The target is a DUF4177 domain-containing protein from unclassified Myxococcales, and the sequence shown may be only one domain of it. The binder is a nanobody, a single antibody domain that meets its target mainly through three loops, CDR1 to CDR3. Both chains are numbered sequentially from their first residue, not by an antibody scheme.

Target sequence: MRWQYKRVELDIADVAEASFGHHLDRLGSAGWELVTAIQHARHGYSREVHLLFKRAALDMGELTPE

Starting nanobody: QVQLVESGGGSVQAGGSLRLSCAASGSISSFYWVGWYRQAPGKQRELVAAIYGDGGTIYADFVKGRFTISRDNAKNTVYLQMNSLKPEDTAVYYCKALTSSGGNDYTWKSYWGQGTQVTVSS

Backbone model:
Amino acid sequence: MRWQYKRVELDIADVAEASFGHHLDRLGSAGWELVTAIQHARHGYSREVHLLFKRAALDMGELTPE
Amino acid sequence: QVQLVESGGGSVQAGGSLRLSCAASGSISSFYWVGWYRQAPGKQRELVAAIYGDGGTIYADFVKGRFTISRDNAKNTVYLQMNSLKPEDTAVYYCKALTSSGGNDYTWKSYWGQGTQVTVSS
Repeated sequence: MRWQYKRVELDIADVAEASFGHHLDRLGSAGWELVTAIQHARHGYSREVHLLFKRAALDMGELTPE
Repeated sequence: QVQLVESGGGSVQAGGSLRLSCAASGSISSFYWVGWYRQAPGKQRELVAAIYGDGGTIYADFVKGRFTISRDNAKNTVYLQMNSLKPEDTAVYYCKALTSSGGNDYTWKSYWGQGTQVTVSS
């Protein structure tokens, strides 16, 4: 099994913003699964959030038409 | 650095039309997403319509087919065509862009315009 990975860094305000769910759904439609989110917790939260996604490195045309 | 300038606001009678423009400094081709928001006095800012870099569009339920968002990459501008305007559409309208930069990693950065007033009289 081969995996592709994507990291998206964004400001916490953009996570709270109304459009965020649309952005997640769009990544999901392209096959990206959210694995985890990283934000420093020991000294209060930083404004930076890092989202880690994975996607199977497969040729999608023949195995899953949709 | 990206700067966004809204224009096209103004006063109009109910039932009228306005076309808002959001002109970007720099290349719009790096924009992941551009959205129009509005904020009436005493209310929270709310998403009105948005367009992704590949042309996919989103509209709030209250738009009900009255507004159309479009993009002209050659002019680095996103438009909001607003038809059948109602007094309830009175608000300051803001453009927000989400850019995506980076090689193997992505950084999403957001930028807000200063707003343009839309006033719809009954």

The site combines a strand, Tyr5 to Leu10, with a helical face bearing Asp14, Ser19, Phe20, His22, His23, Arg26 and Leu27. Loop residues Glu17, Ala18 and Trp32 complete it. Acidic, basic and greasy groups thus sit close together.

In the starting model, the binder's CDR3 ran beside the target strand. Tyr106 and Trp108 made backbone hydrogen bonds there, and Trp108 also covered Val8, Leu10, His23 and Leu27. Lys96 paired with Asp14 and Glu17, Asp105 with Arg7, and Asp54 of CDR2 with Arg26. Tyr52 and Trp33 met the helical face.

Nothing here was measured: the structures are models, and each verdict on binding reflects how a structure prediction model rated the interface. Each variant was compared with the template, the best design up to that point.

## Variant 1: Tyr32Ala

Tyr32Ala, in CDR1, was computed to be unfavorable, so the template stayed as it was. Tyr32 had only grazed the target's His23, Arg26 and Leu27, and Ala32 reached none of them consistently. The likely reason is size: a methyl group cannot replace an aromatic ring at the edge of the interface.

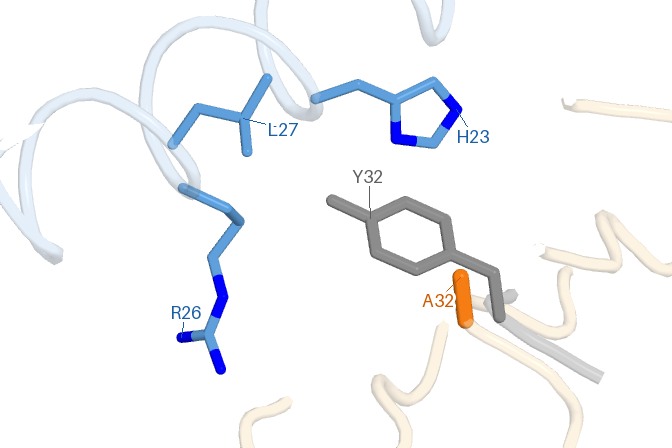
Close-up of Tyr32Ala, with the old side chain gray, the new one orange, and the target's His23, Arg26 and Leu27 blue. Throughout, dashed lines are the polar contacts of just the one model drawn; a bond that most other predictions lack is treated as absent in the text.

## Variant 2: Tyr32Phe

Tyr32Phe was computed to be neutral, and the template was kept. Phe32 lay against the target's Arg26 and Leu27, but the whole pose shifted. Tyr52 lost its hydrogen bonds to the backbone of His22 and His23, while Leu98 gained contact with Val8. Since Phe differs from Tyr only by a hydroxyl, the ring probably matters more here than that polar group.

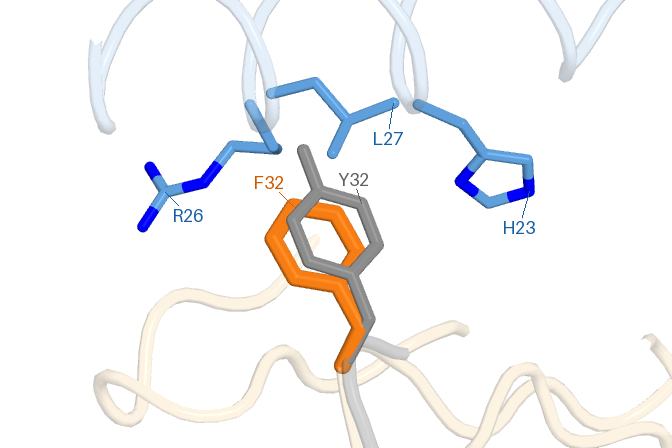
Close-up of Tyr32Phe near the target's His23, Arg26 and Leu27, with the old binder laid onto the new pose.

## Variant 3: Tyr52Ser/Asp105Glu

Together, Tyr52Ser in CDR2 and Asp105Glu in CDR3 were computed to be strongly unfavorable; neither was carried forward. Tyr52 had hydrogen-bonded to His23 and to the backbone of His22 and His23, and had rested on His23 and Arg26. Asp105 had paired with Arg7. The model gave no reliable placement for the new residues. Ser52 is probably too small to cover what Tyr52 covered, but the pair does not separate the two effects.

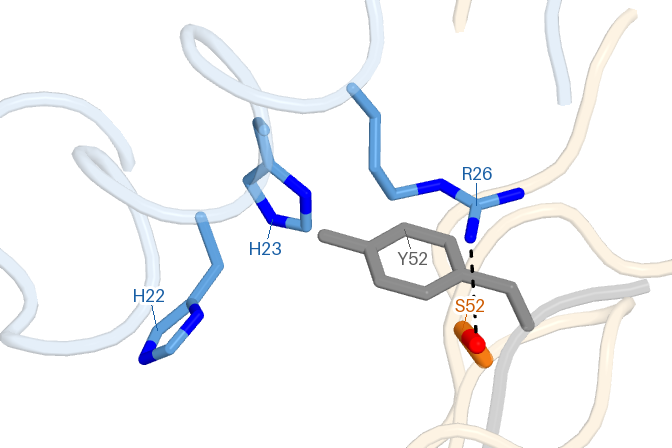
Close-up of Tyr52Ser beside the target's His22, His23 and Arg26.

## Variant 4: Tyr32Thr/Tyr52Asn

With Tyr32Thr and Tyr52Asn combined, the computed effect was again strongly unfavorable, and the template did not change. Two aromatic rings facing the target's helix were replaced by small polar groups, and neither newcomer was placed with confidence. Lost aromatic surface is a reasonable explanation, though the share due to each change is unknown.

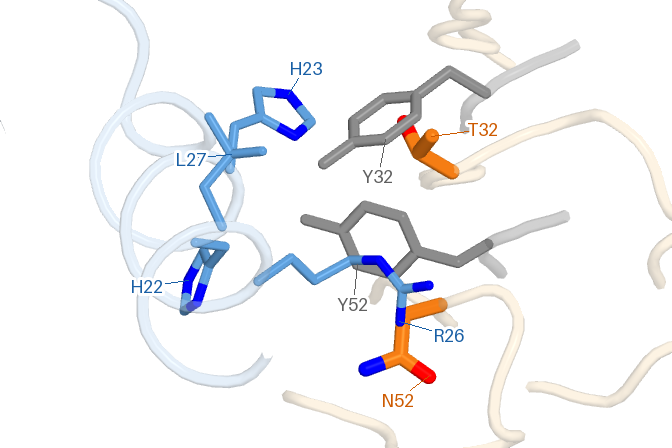
Close-up of Tyr32Thr and Tyr52Asn near the target's His22, His23, Arg26 and Leu27.

## Variant 5: Asp105Tyr

Asp105Tyr, tested alone, was computed to be neutral, leaving the template in place. Asp105 had both touched the target's Arg7 and formed a salt bridge with it. Tyr105 kept the touch but, being uncharged, not the salt bridge. Contact from the larger aromatic side chain may have made up for the missing charge.

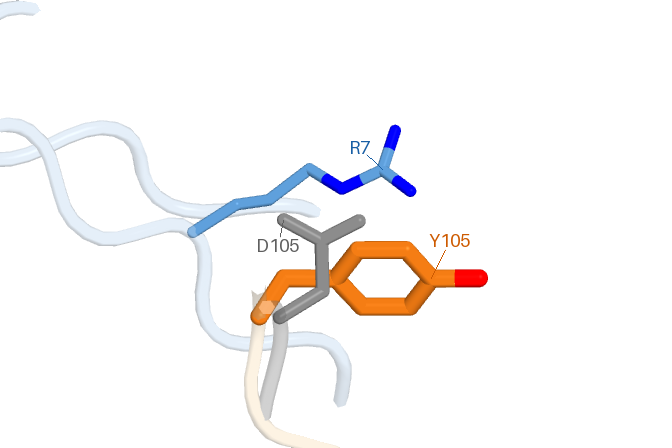
Close-up of Asp105Tyr beside the target's Arg7.

## Variant 6: Thr107Ser/Trp108Lys

The CDR3 pair Thr107Ser and Trp108Lys was computed to be strongly unfavorable and was dropped. Thr107 had only brushed Glu9, whereas Trp108 had covered Val8, Leu10, His23 and Leu27 and shared a backbone hydrogen bond with Glu9. Neither new residue had a dependable position. A charged Lys is likely a poor substitute for Trp against the greasy Val8, Leu10 and Leu27, although Thr107Ser was never tested separately.

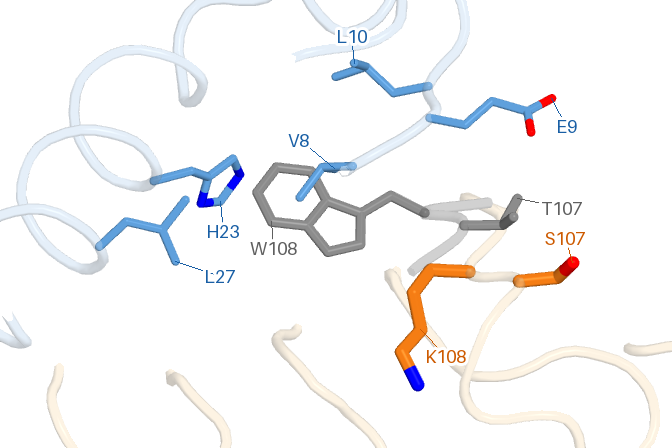
Close-up of Thr107Ser and Trp108Lys by the target's Val8, Glu9, Leu10, His23 and Leu27, with the variant laid onto the template's pose.

## Variant 7: Trp33Phe/Asp105Asn

Trp33Phe in CDR1 plus Asp105Asn in CDR3 was computed to be favorable, and both changes entered the template. Phe33 stayed against the target's Ser19 and His23, as Trp33 had. Asn105 exchanged the salt bridge with Arg7 for a hydrogen bond and remained in contact with it. The binder's Tyr37 also gained a hydrogen bond to Ser19. Asn is polar enough to keep serving Arg7 without a charge, which may be why that loss was tolerated; the gain itself cannot be assigned to either change.

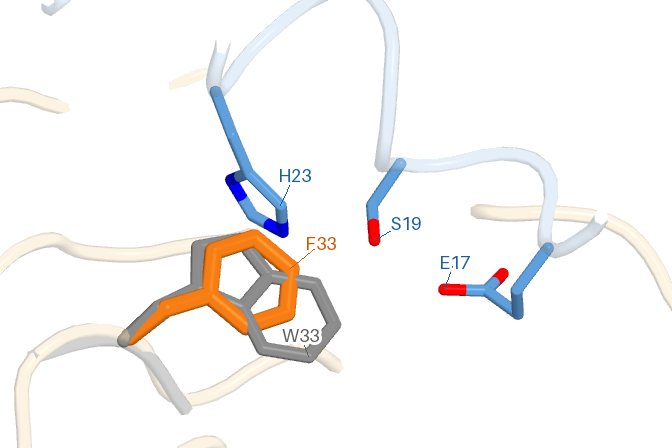
Close-up of Trp33Phe near the target's Glu17, Ser19 and His23.

## Variant 8: Tyr52Arg/Lys96Leu

Tyr52Arg with Lys96Leu was computed to be strongly unfavorable, so the template from the previous round stood. Arg52 held no steady contact, and Leu96 touched Ser19 in place of Lys96's salt bridges with Asp14 and Glu17. The pose moved, and Tyr37 lost its hydrogen bond to Glu17. An uncharged Leu cannot answer two acidic residues, a likely part of the problem, but Tyr52's contacts vanished as well.

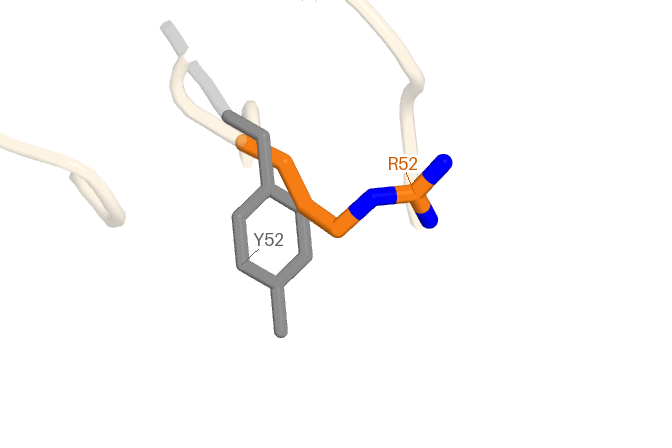
Close-up of Tyr52Arg, with the old binder laid onto the new pose and no target residue close enough to be drawn.

## Variant 9: Tyr52Leu/Asn105Gln

Strongly unfavorable was the computed result for Tyr52Leu and Asn105Gln together, and the template was retained. Tyr52 had supplied hydrogen bonds and an aromatic face to the His23 region; Asn105 had hydrogen-bonded to Arg7. No trustworthy pose emerged for either replacement. Leu52 is greasy but can form no side-chain hydrogen bond, which may have hurt, while the part played by Gln105 remains open.

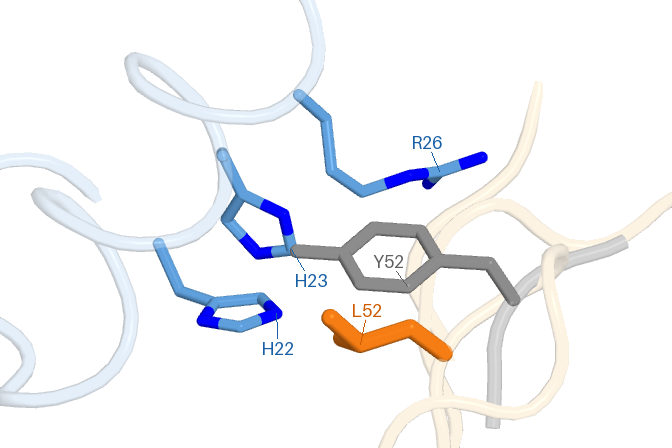
Close-up of Tyr52Leu beside the target's His22, His23 and Arg26.

## Variant 10: Phe33Trp/Thr57Leu

Phe33Trp and Thr57Leu, the latter in CDR2, were jointly computed to be neutral; the template kept Phe33 and Thr57. Trp33 touched Ser19 and His23 as Phe33 had, and added His22. Residue 57 had no steady contact before or after. Tyr32 gained contact with Arg26, but Tyr37 lost its hydrogen bond to Ser19. Both Phe and Trp are aromatic, which probably explains why position 33 kept its partners.

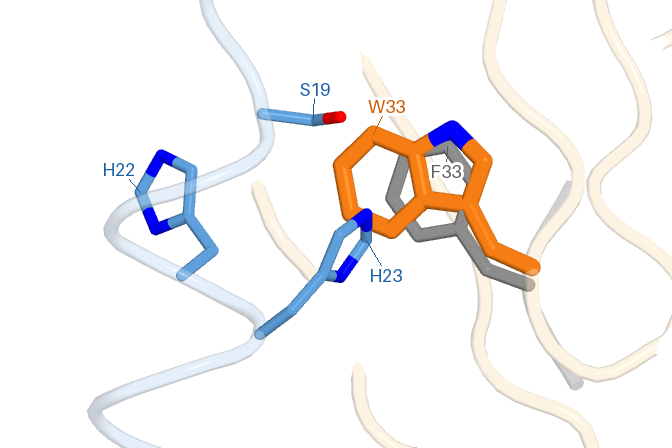
Close-up of Phe33Trp near the target's Ser19, His22 and His23.

## Variant 11: Lys96Phe/Leu98Phe

The double change Lys96Phe/Leu98Phe, in CDR3, was computed to be strongly unfavorable and was not kept. Lys96 had bridged Asp14 and Glu17, while Leu98 had lain against His23. The model could not place either Phe reliably. Removing the positive charge opposite two acids is the probable weakness, though the bulkier residue 98 may have contributed.

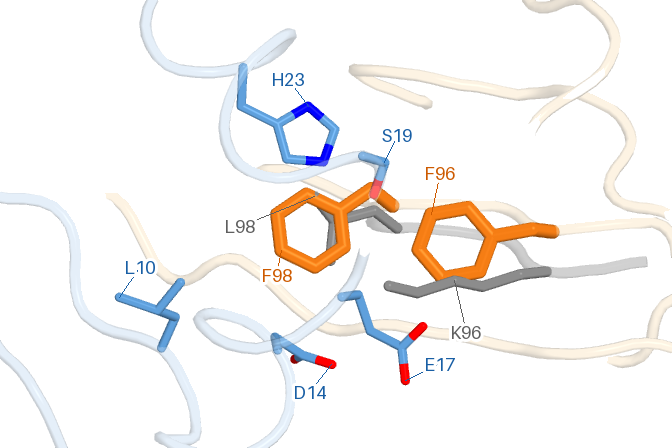
Close-up of Lys96Phe and Leu98Phe near the target's Leu10, Asp14, Glu17, Ser19 and His23.

## Variant 12: Gly56Arg

Gly56Arg, a single CDR2 change, was computed to be neutral, and the template was unchanged. Gly56 had just skimmed the target's Arg26; Arg56 placed a second positive charge near it. Like charges repel, so little benefit would be expected. Tyr32 gained contact with Arg26, but the contacts do not show whether this offset any penalty.

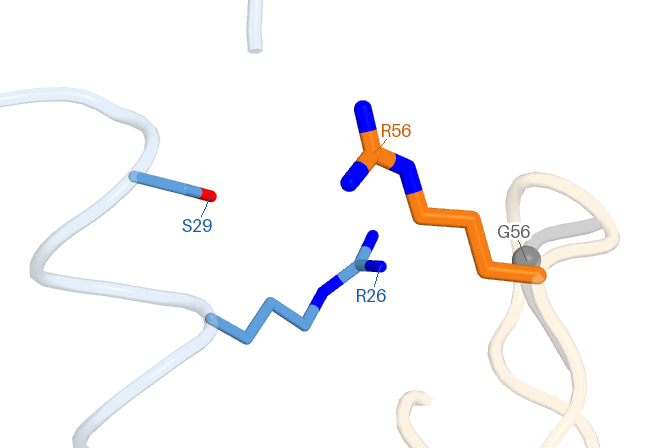
Close-up of Gly56Arg near the target's Arg26 and Ser29.

## Variant 13: Ile58Gln/Leu98Tyr

For Ile58Gln in CDR2 and Leu98Tyr in CDR3, the combined effect was computed to be strongly unfavorable, and the template held. Ile58 had rested on His22 and Leu98 on His23. Neither new side chain was modelled with confidence. Both changes put polar groups where greasy ones had been, a plausible cause that the pair cannot divide between them.

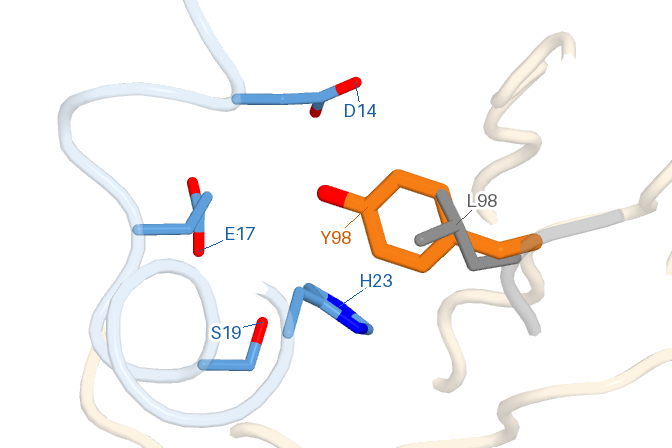
Close-up of Leu98Tyr near the target's Asp14, Glu17, Ser19 and His23.

## Variant 14: Asn105Tyr/Tyr106His

Asn105Tyr and Tyr106His, neighbors in CDR3, were computed to be neutral as a pair, so the template stayed. Tyr105 still touched Arg7 but hydrogen-bonded to Glu9 instead. His106 reproduced Tyr106's contacts with Lys6 and Val8 and its backbone hydrogen bonds with Arg7 and Glu9. This close replacement of contacts probably explains the small effect, despite Tyr32 losing its touch on His23.

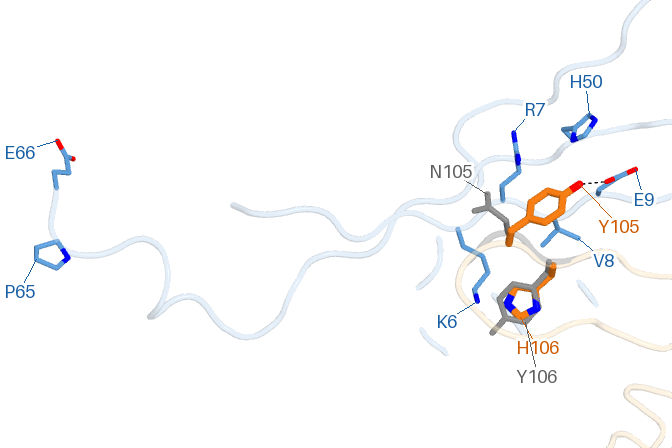
Close-up of Asn105Tyr and Tyr106His near the target's Lys6, Arg7, Val8, Glu9, His50, Pro65 and Glu66.

## Variant 15: Phe33Trp/Thr107Ile

Phe33Trp, now joined by Thr107Ile, was computed to be unfavorable; neither change was adopted. Trp33 again met Ser19 and His23. Ile107 lay against Glu9, which Thr107 had only grazed, and Tyr32 lost contact with His23. A greasy Ile beside a charged Glu is a poor match and may be to blame, but the two changes were not separated.

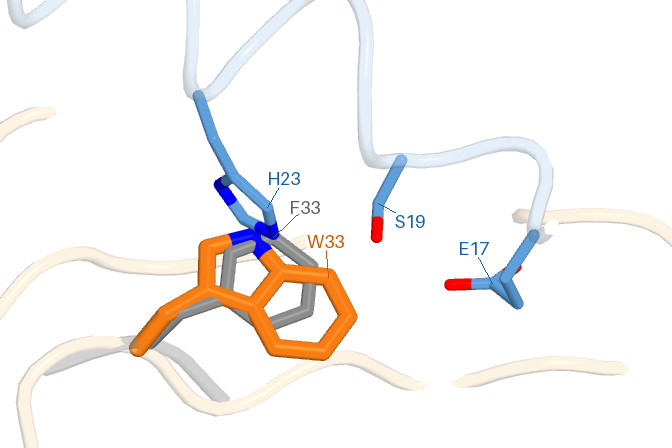
Close-up of Phe33Trp near the target's Glu17, Ser19 and His23.

## Variant 16: Tyr52Arg/Lys96Gly

Tyr52Arg with Lys96Gly was computed to be strongly unfavorable, and the template was left alone. The pair gave up Tyr52's contacts with His22, His23 and Arg26 along with Lys96's salt bridges to Asp14 and Glu17. No dependable pose resulted. Gly96 has no side chain with which to meet those acids, a likely but unisolated cause.

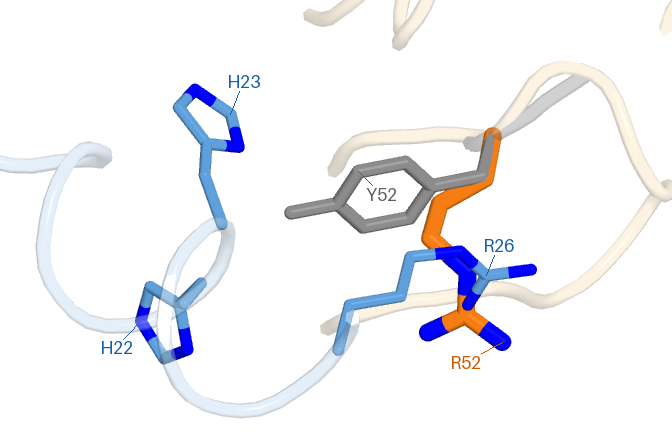
Close-up of Tyr52Arg near the target's His22, His23 and Arg26, with the variant laid onto the template's pose.

## Variant 17: Phe31Ile/Gly103Tyr

Phe31Ile in CDR1 and Gly103Tyr in CDR3 were together computed to be favorable, and both joined the template. Yet neither position made steady contact with the target, before or after. Elsewhere, Tyr32 moved its contact from His23 to Arg26, and Tyr106 lost its hydrogen bond to Lys6. These contacts do not explain the gain.

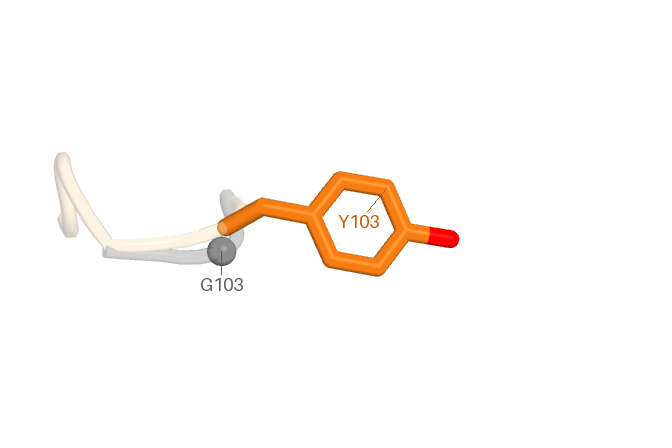
Close-up of Phe31Ile/Gly103Tyr at Gly103Tyr, with no target residue close enough to be drawn.

## Variant 18: Tyr106Glu

Tyr106Glu, made alone, was computed to be favorable and became part of the template. Glu106 kept the contacts with Lys6 and Val8 and the backbone hydrogen bonds with Arg7 and Glu9, and added a salt bridge with Lys6. Tyr103 gained a hydrogen bond to Lys6 through its own backbone. Some contacts were lost, including Tyr32 on Arg26 and Asn105 resting on Arg7. The opposite charges of Glu106 and Lys6 probably account for the benefit.

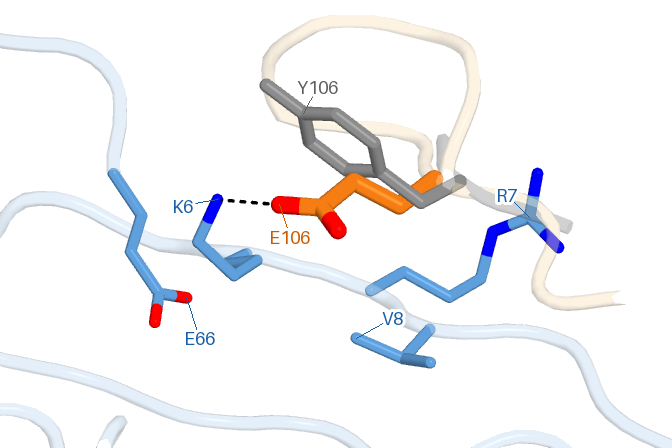
Close-up of Tyr106Glu near the target's Lys6, Arg7, Val8 and Glu66.

## The final design

The last template was the best design overall, computed to be strongly favorable relative to the start. It carried Phe31Ile, Trp33Phe, Gly103Tyr, Asp105Asn and Tyr106Glu, and its interface was modelled with confidence.

Final nanobody: QVQLVESGGGSVQAGGSLRLSCAASGSISSIYFVGWYRQAPGKQRELVAAIYGDGGTIYADFVKGRFTISRDNAKNTVYLQMNSLKPEDTAVYYCKALTSSGYNNETWKSYWGQGTQVTVSS

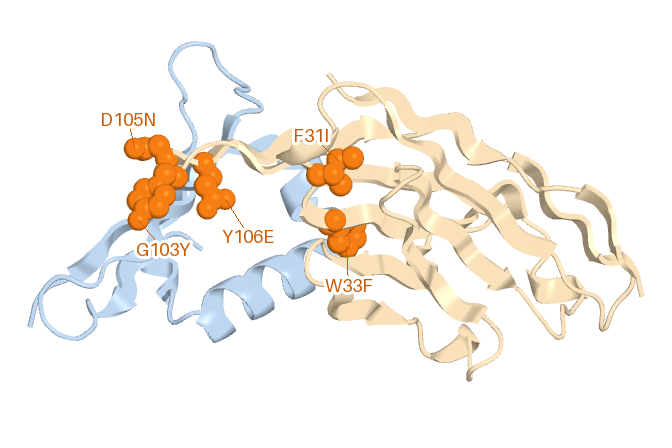
The whole final complex, with the target pale blue, the binder pale orange, and side chains that differ from the start shown as orange spheres.

## What this target wants from a binder

The predictions favor a CDR3 that runs beside the target's strand and matches its chemistry. The clearest lesson is at position 106, where Glu, tested alone, was favored opposite Lys6. At position 108, Trp suits the greasy patch of Val8, Leu10 and Leu27; Lys is best avoided, though it was tried only alongside another change. Position 105, facing Arg7, tolerated Asp, Asn and Tyr, so a negative charge does not seem essential there.

On the helical side, Lys96 answers Asp14 and Glu17. Leu, Phe and Gly there all appeared in strongly unfavorable pairs, which argues for keeping the positive charge without proving it. Tyr52 deserves similar caution: Ser, Asn, Leu and Arg all accompanied large predicted losses, always with a second change. An aromatic residue that can also hydrogen-bond looks best beside His23.

Position 32 wants an aromatic ring, since Phe matched Tyr while Ala did worse. Position 33 accepts Phe or Trp against Ser19 and His23. Greasy residues at 58 and 98 are sensible defaults, though their replacements were tested only in pairs. Asp54, which pairs with Arg26, was never varied, so its importance remains an inference from the model.